The target is a DUF866-domain-containing protein from Teratosphaeriaceae.

Target sequence: MLAIAITAELNGVTDLQPEDTEQTPFYYTFKVQCTSCREVHPNWVSVSRFETNEQSGSRGDANFVWRCKNCKREHSANITDIPKAYPQQSPAKAKNILTLDCRGLEFVEFKADGAWKARGVESGTKFADIDLTEGEWFDYDEKAGEEVSIKDVKWEIRRA

Starting minibinder sequence: QQHQYQNEQIEEIRRQMKIRIRKLLRRLKRAKERGFSEKVQERLLRKFRAQLKEYYEFKRKHQ

Predicted structure:
């Protein structure tokens, strides 16, 4: 089982998580590697919690089905749980926010495309459409009267 | 050379946007601390929101 882990400095916000609903799914973007031939596919791929794709050979459905162009074997991945929120904490610690069951493939790099959300720690002010692709974000918490930010975002793919 | 100059211009524009947004943020905080009218605070907030939106749109366009 693989996990995506985040470490980040949260200032004034907490519960950082993807905006991921059936109506507007989050697409988790990865570089994929075949575990049989060790080829890394040159293009980014995307996985959704809400997609169902048929596997060959009556193996049922999976969120992601991918055929390695080198070895010609068909591989799959499933997101196994709802994404978890990342809390404000001091010091910042790594936390698994998404887990995947990967069969014949591994994800070797994650890109934080898509929209994220968070809330003000004390105020509860909702922050939406957060872009983390450059590893930082800032805004103003109107209720708290203070600047808020997300900084030093680090992503890791690890065994869970 | 022309692509290098364009990139430098884009980075300078982005930097200037951030400076203006930081000034607005300081004005917002000062207006709240000094108890300025809700009308003044709302006007400053609208300016801040517009500038912040432009900044993030500019960053995405020129990533």
């Amino acid at each position: 089982m693989l996990a995506i882990a985040i470490t980040a400095e949260l200032n004034g916000v907490t519960d950082l998580q993807p905006e991921d609903t059936e109506q507007t799914p989050f697409y988790y973007t990865f570089k994929v590697q075949c575990t049989s031939c060790r080829e890394v596919h040159p293009n980014w791929v995307s996985v959704s919690r809400f997609e169902t794709n048929e596997q060959s050979g009556s193996r049922g459905d999976a969120n992601f089905v991918w055929r390695c162009k080198n070895c010609k074997r068909e591989h799959s991945a499933n997101i196994t749980d709802i994404p978890k929120a990342y809390p404000q904490q001091s010091p910042a610690k790594a936390k698994n926010i998404l887990t995947l069951d990967c069969r014949g493939l591994e994800f070797v790099e994650f890109k934080a495309d898509g929209a994220w959300k968070a809330r003000g720690v004390e105020s509860g002010t909702k922050f939406a459409d957060i872009d983390l692709t450059e590893g930082e974000w800032f805004d103003y918490d109107e209720k708290a009267g203070e600047e808020v930010s997300i900084k030093d975002v680090k992503w890791e793919i690890r065994r869970a | 050379q022309q692509h290098q100059y364009q990139n430098e211009q884009i980075e300078e524009i982005r930097r200037q946007m951030k400076i203006r947004i930081r000034k607005l943020l300081r004005r917002l905080k000062r207006a709240k601390e000094r108890g300025f009218s809700e009308k003044v605070q709302e006007r400053l907030l609208r300016k801040f929101r517009a500038q912040l939106k432009e900044y993030y749109e500019f960053k995405r366009k020129h990533q």

Every structure and every effect on binding described here is a computed prediction, not a measurement.

## Step 1: R49A

With the replacement R49A, in the binder's second helix, the design ranks far worse than the start. R49 forms salt bridges with target D139 and E142 and a hydrogen bond to the backbone of target Y140. Alanine can supply none of these, and the variant has no reliable placement on the target, which suggests that the arginine is an anchor. The starting design remains the current lead.

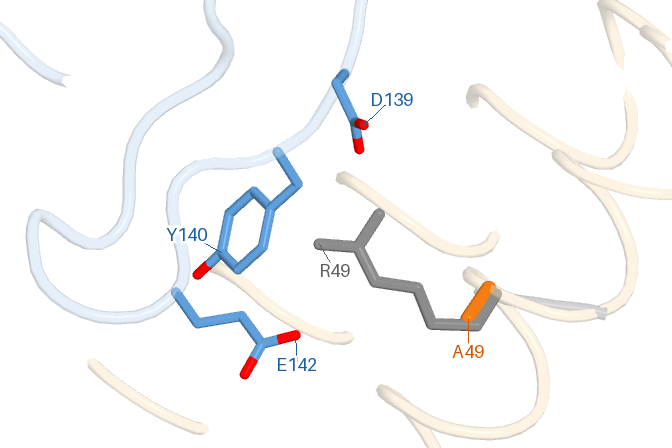
R49A laid onto the earlier pose beside target D139, Y140 and E142, with the old side chain gray, the new one orange and target residues blue. Throughout, dashed lines are the polar contacts of just the one model drawn; the description keeps to bonds found in a majority of the models.

## Step 2: R22K

R22K, in the first helix, gives a predicted gain. The arginine forms a salt bridge with target E147; the lysine keeps that bridge and also rests against target F138. Lysine carries its charge at the end of a flexible hydrocarbon chain, which may let it serve the acidic group and the aromatic ring together. K22 is carried forward.

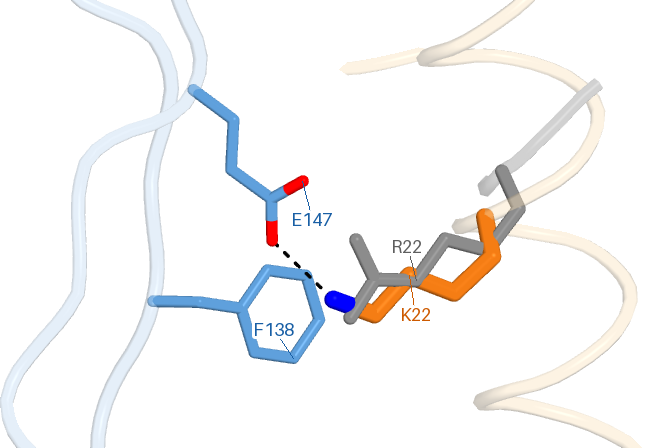
R22K with target F138 and E147.

## Step 3: K22L

Computed binding goes down with K22L. Leucine cannot form the salt bridge to target E147, and it only grazes that residue and target F138. A hydrophobic side chain is apparently not enough here, even beside an aromatic ring: the position seems to need reach and positive charge. The current lead keeps K22.

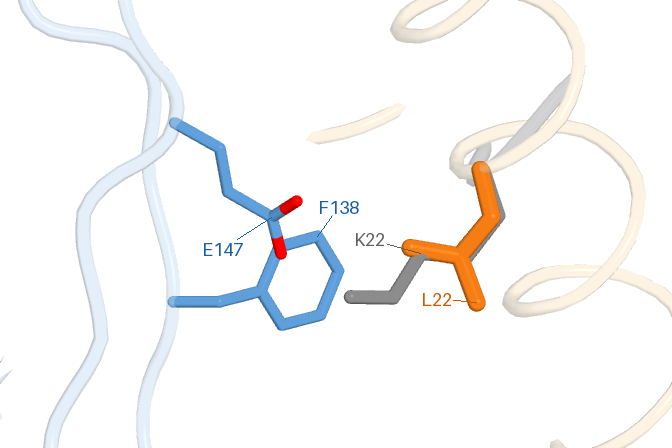
K22L with target F138 and E147.

## Step 4: L52F

The replacement L52F, in the second helix, brings a large predicted loss. L52 lies against F138 and D139 on a target strand, whereas the phenylalanine variant finds no dependable binding pose. A rigid ring may fit this space less well than a branched aliphatic chain, although there are no trustworthy new contacts to confirm it. L52 stays.

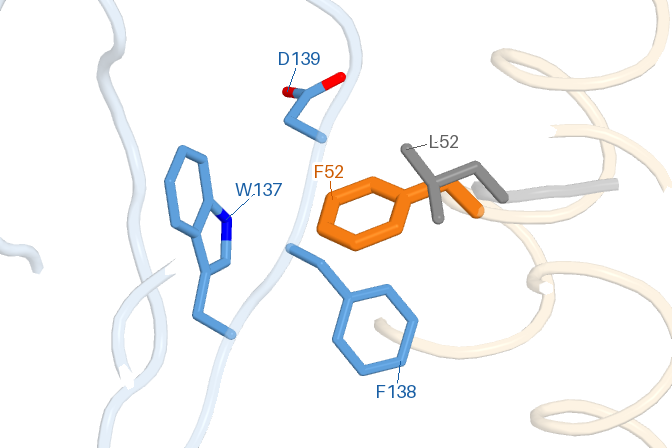
L52F beside target W137, F138 and D139.

## Step 5: N7K

A variant carrying N7K, early in the first helix, ranks better than the current lead. Neither asparagine nor lysine makes a lasting contact with the target, so the contacts do not explain the result. One possibility is long-range attraction between the added positive charge and this acidic face of the target. K7 joins the current lead.

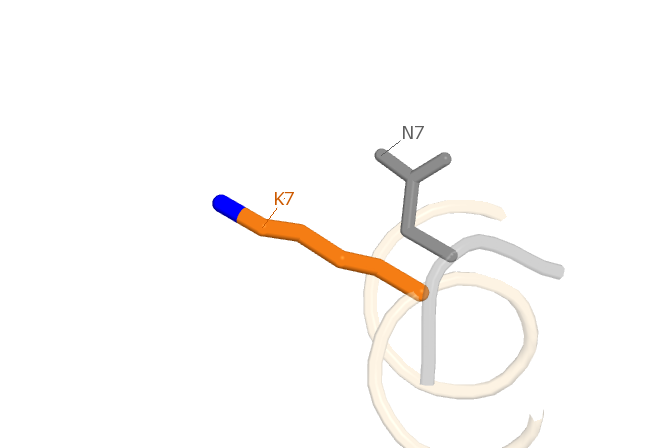
N7K, with no target residue near enough to be drawn.

## Step 6: L25H

With L25H, the design is predicted to bind far more weakly. L25, in the first helix, sits against target Y140 and E147, and with histidine there the binder can no longer be placed with confidence. Leucine offers a nonpolar surface to the tyrosine ring, and the more polar imidazole is probably a poor substitute. The replacement is dropped.

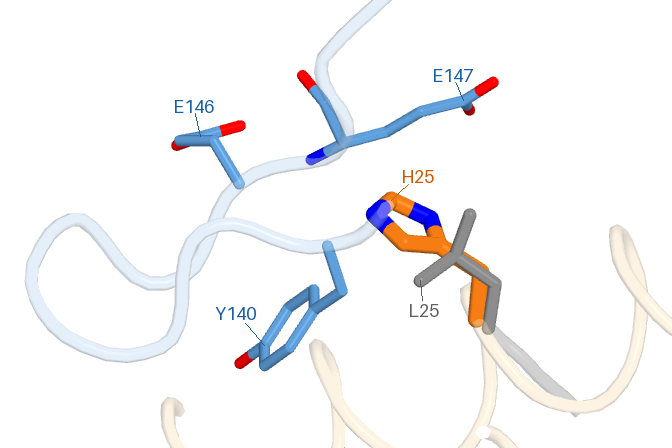
L25H laid onto the earlier pose, with target Y140, E146 and E147.

## Step 7: R14K

Computed binding goes up with R14K, in the first helix. Both side chains form a salt bridge with E134, in a target loop. Elsewhere, binder K59 now packs against E134, while binder E11 comes close to it, an approach of like charges that would normally be unfavorable. The smaller charged group of lysine may let this loop settle better overall. K14 is carried forward.

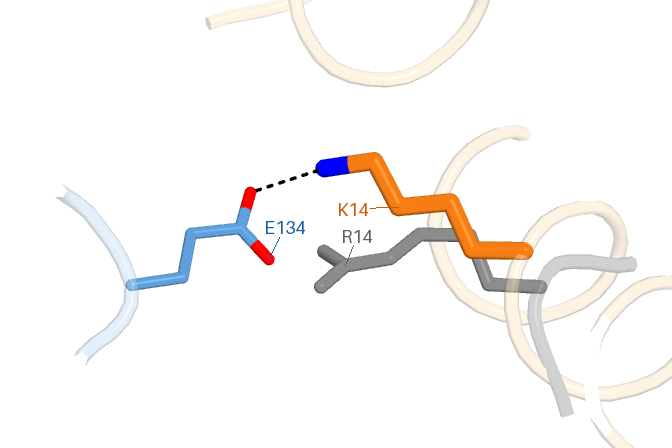
R14K with target E134.

## Step 8: K18R+K59R

The paired replacement K18R+K59R, one in each helix, is predicted to bind more tightly. At binder position 18, contact with target F138 persists but the salt bridge to target E136 is lost. At position 59, arginine still lies against target E134, but trades the salt bridge there for one with D131 and adds hydrogen bonds to the target backbone at D131 and E136.

A guanidinium group can donate hydrogen bonds in several directions, which suits a loop with exposed carbonyls. This step alone cannot divide the credit, however. Both replacements enter the current lead.

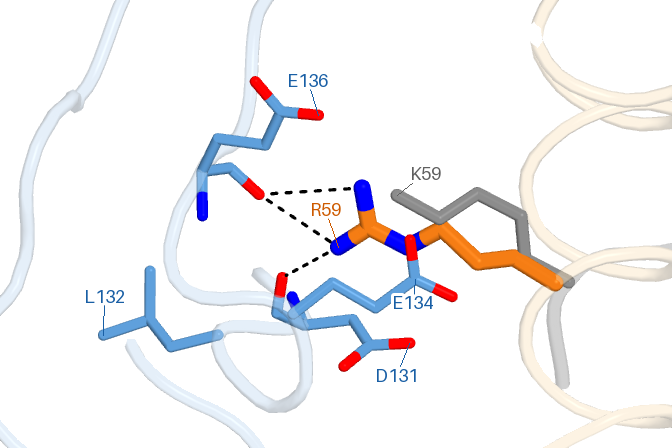
K59R with target D131, L132, E134 and E136.

## Step 9: F48W

F48W, in the second helix, ranks far worse. Phenylalanine lies against target Y140, and tryptophan touches both Y140 and D139. Across in the first helix, though, K22 loses its packing with target F138 and E147, and K32 loses its hydrogen bond to the backbone of target E142. The larger ring seems to gain local contact at the cost of how the other helix sits. F48 is retained.

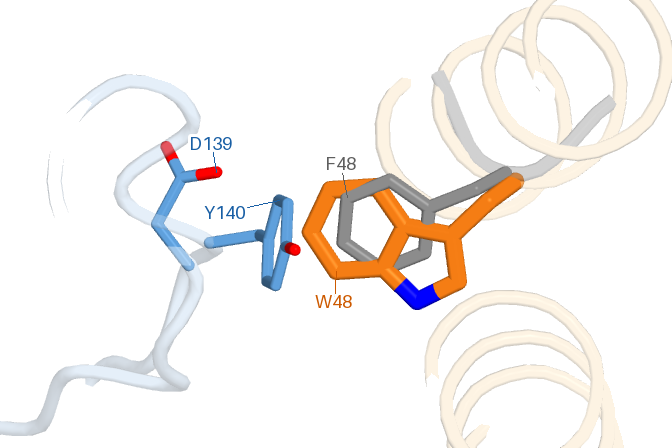
F48W beside target D139 and Y140.

## Step 10: R59K

Restoring lysine with R59K causes a large predicted loss. The salt bridge to target D131 survives, but the backbone hydrogen bonds and the packing against target E134 do not. The binder shifts: its K14 and K22 lose their salt bridges to target E134 and E147, while its R18 bridges to E134 and touches E136.

Because R18 is present in both designs, this comparison isolates position 59. Arginine matters there, apparently for more than its charge, and the current lead keeps it.

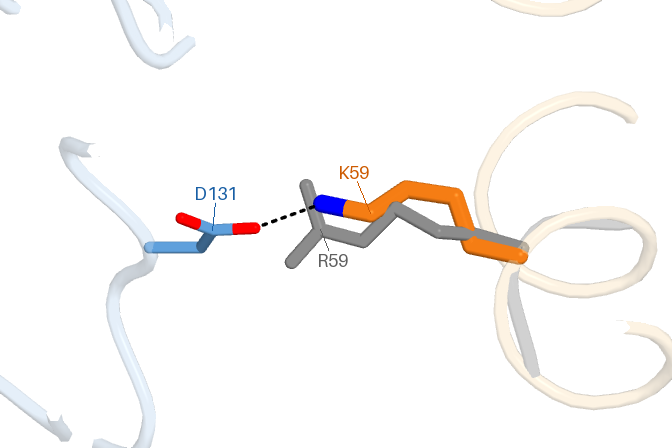
R59K with target D131, the old binder laid onto the new pose.

## Step 11: L25F

The L25F variant is predicted to bind more weakly. Phenylalanine meets the same target residues as leucine, Y140 and E147, so the contacts offer no clear cause. The loss is smaller than with histidine, consistent with a site that prefers a nonpolar side chain and fits leucine's shape better than a flat ring. L25 stays.

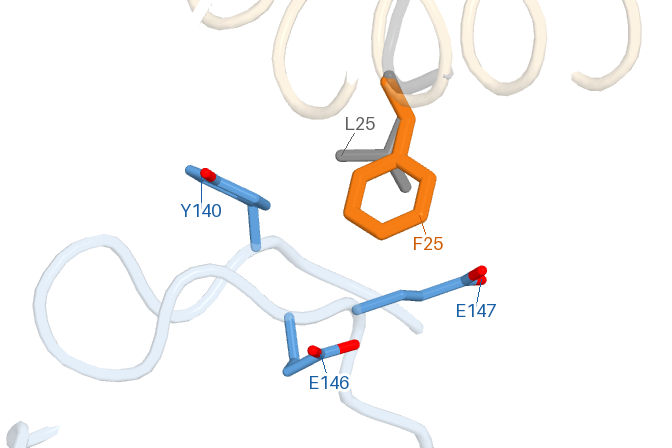
L25F with target Y140, E146 and E147.

## Step 12: K14S

Computed binding falls steeply with K14S. In the current lead, K14 both lies against target E134 and pairs with its charge. Serine is short and neutral, and no convincing pose emerges for the variant. Since arginine and lysine both form the bridge, a long, positive side chain seems important for holding this end of the interface. K14 is kept.

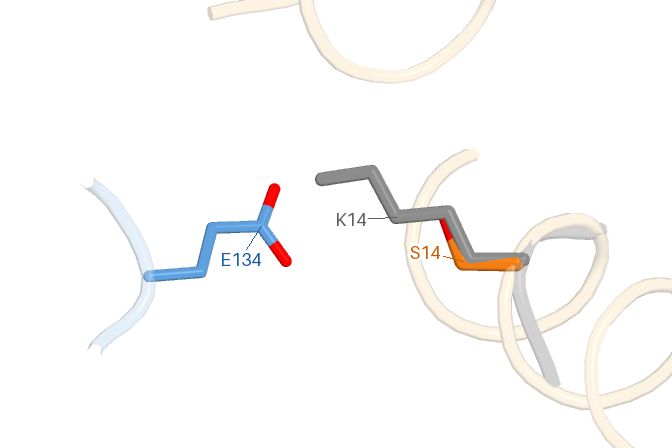
K14S laid onto the earlier pose, with target E134.

## Step 13: L45A

L45A, in the second helix, ranks far below the current lead. Leucine contacts target Y140 and E142, whereas alanine has no stable partner. The binder changes position, breaking the salt bridges from its K14 to target E134 and from its K22 to target E147, and its R18 takes up contacts with E134 and E136. L45 probably acts as a support that keeps distant charges aligned, and it is retained.

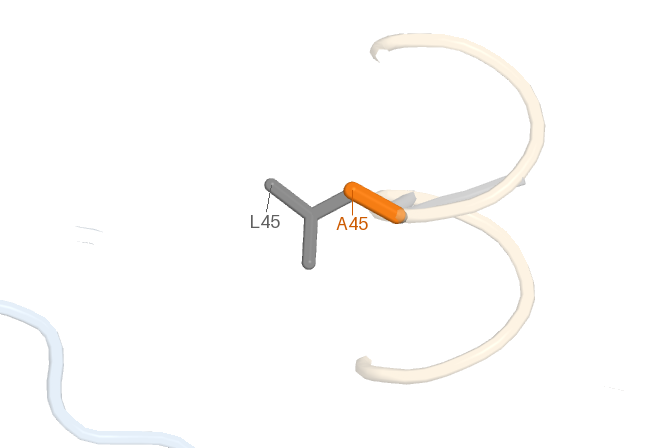
L45A, with the old binder laid onto the new pose and no target residue near enough to be drawn.

## Step 14: R59N

A large predicted loss follows R59N. Arginine's salt bridge to target D131 and its hydrogen bonds to the target backbone disappear, and asparagine merely brushes target E134. Binder R18 gains a salt bridge to target E136, which does not make up the difference. Asparagine can donate hydrogen bonds, but it is uncharged and probably too short to reach these partners. R59 stays.

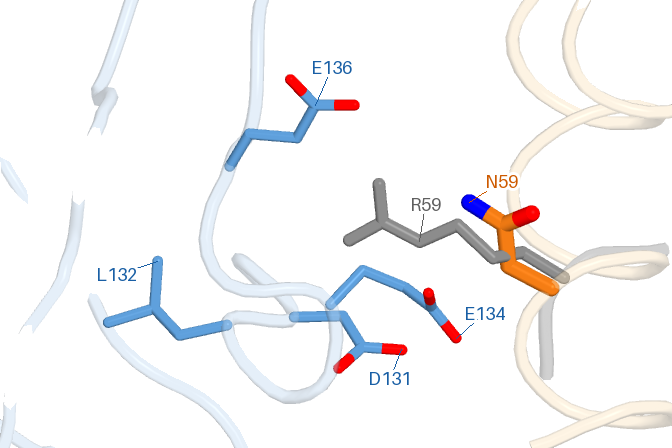
R59N with target D131, L132, E134 and E136.

## Step 15: L45S+L52V

Together, L45S+L52V lower computed binding. S45 gives up leucine's contacts with target Y140 and E142 and hydrogen-bonds to target E147, while V52 keeps target F138 but loses D139. The pose moves, separating binder K22 from E147 and binder L25 from Y140, and bringing binder R18 against target E134 and E136.

Smaller side chains may leave the second helix poorly supported, but their separate effects are unknown. Nor do the contacts establish why the loss is milder than with L45A. Neither replacement is kept.

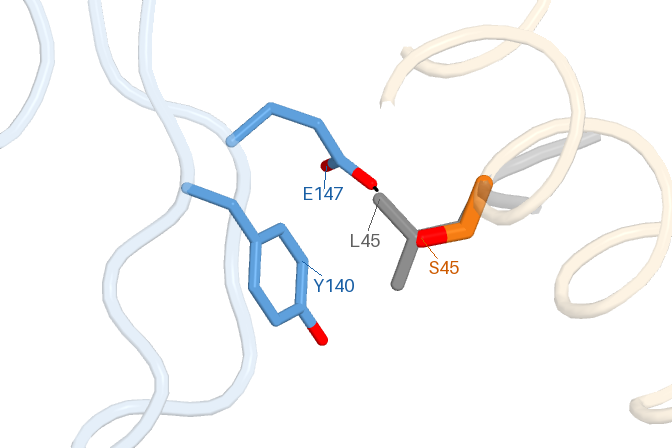
L45S with target Y140 and E147, the old binder laid onto the new pose.

## Step 16: L45H

With L45H, the design is predicted to bind much more weakly. Histidine leaves target Y140 and E142 to rest against target E147 and hydrogen-bond with it. The binder again shifts, its K14 and K22 losing their salt bridges as its R18 engages target E134 and E136. Every variant lacking L45 moves, suggesting that leucine's nonpolar bulk sets the pose in a way a new hydrogen bond cannot. The current lead is unchanged.

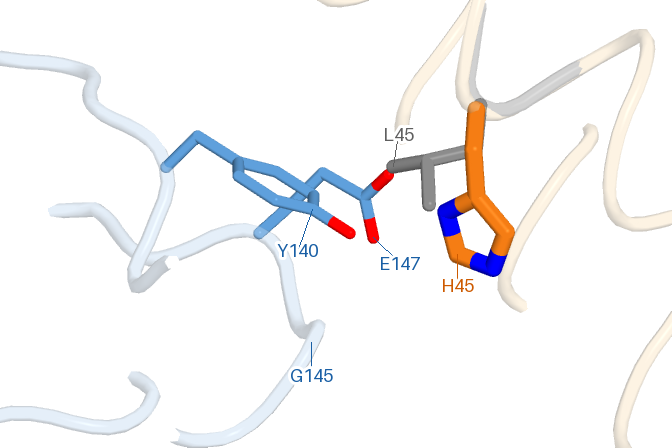
L45H with target Y140, G145 and E147, the old binder laid onto the new pose.

## Step 17: L52Y

L52Y ranks worse than the current lead. Tyrosine preserves the contacts with target F138 and D139 and adds hydrogen bonds to target W137 and D139, while binder L25 now reaches F138. These added contacts do not account for a loss. A ring may simply be awkward here, with the hydroxyl recovering part of the cost, which would fit the larger loss from phenylalanine. L52 is retained.

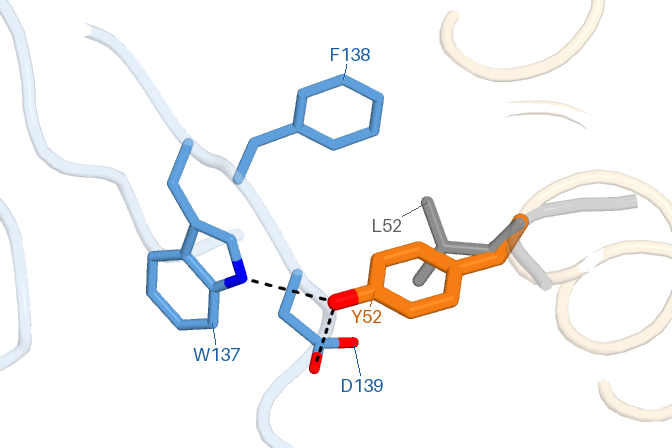
L52Y beside target W137, F138 and D139.

## Step 18: F48L

Computed binding is essentially unchanged by F48L. Leucine lies against target Y140 as phenylalanine does. Binder L25 gains contact with target F138, and binder R59 a salt bridge to target E134. In exchange, the binder loses the packing of K22 against target E147 and of L52 against target D139, along with the hydrogen bond from K32 to the target backbone at E142. These changes appear to balance, and the current lead keeps F48.

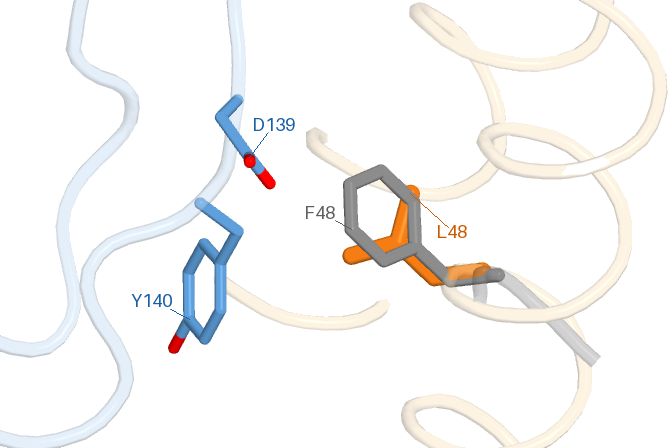
F48L beside target D139 and Y140.

## The resulting design

The best design is the one from step 8, which carries N7K+R14K+K18R+R22K+K59R. It ranks far better than the start, and its interface is predicted with confidence.

Final sequence: QQHQYQKEQIEEIKRQMRIRIKKLLRRLKRAKERGFSEKVQERLLRKFRAQLKEYYEFRRKHQ

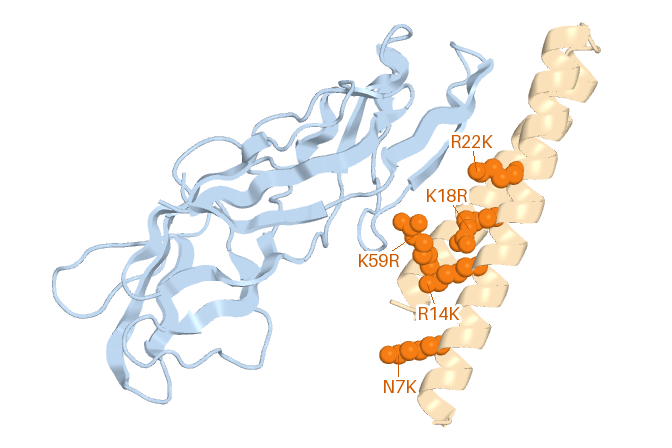
The whole final complex, with the target pale blue, the binder pale orange and the side chains that differ from the start as orange spheres.

## What this target wants from a binder

The predictions favor a nonpolar center covering target F138 and Y140, surrounded by long, positive side chains that meet the target's acidic residues. In the center, leucine is the best residue tried at binder positions 25, 45 and 52, while position 48 accepts phenylalanine or leucine. Binder I21, L28, Y55 and Y56 also contact the target's aromatic strand, although no step tests them.

Around that center, the kind of positive residue matters. Arginine is favored at binder positions 49 and 59, where it combines salt bridges with hydrogen bonds to the target backbone. Lysine is favored at positions 14 and 22, facing target E134 and E147, and also at position 7, which has no direct partner. The separate value of binder R18 is unresolved.

The predictions disfavor neutral replacements at binder positions 14, 22, 49 and 59, rings at 25 and 52, tryptophan at 48, and small or polar residues at 45. Extra local contacts are no assurance of a predicted gain: the favored side chains fit their own site while leaving both helices seated and the outlying salt bridges intact.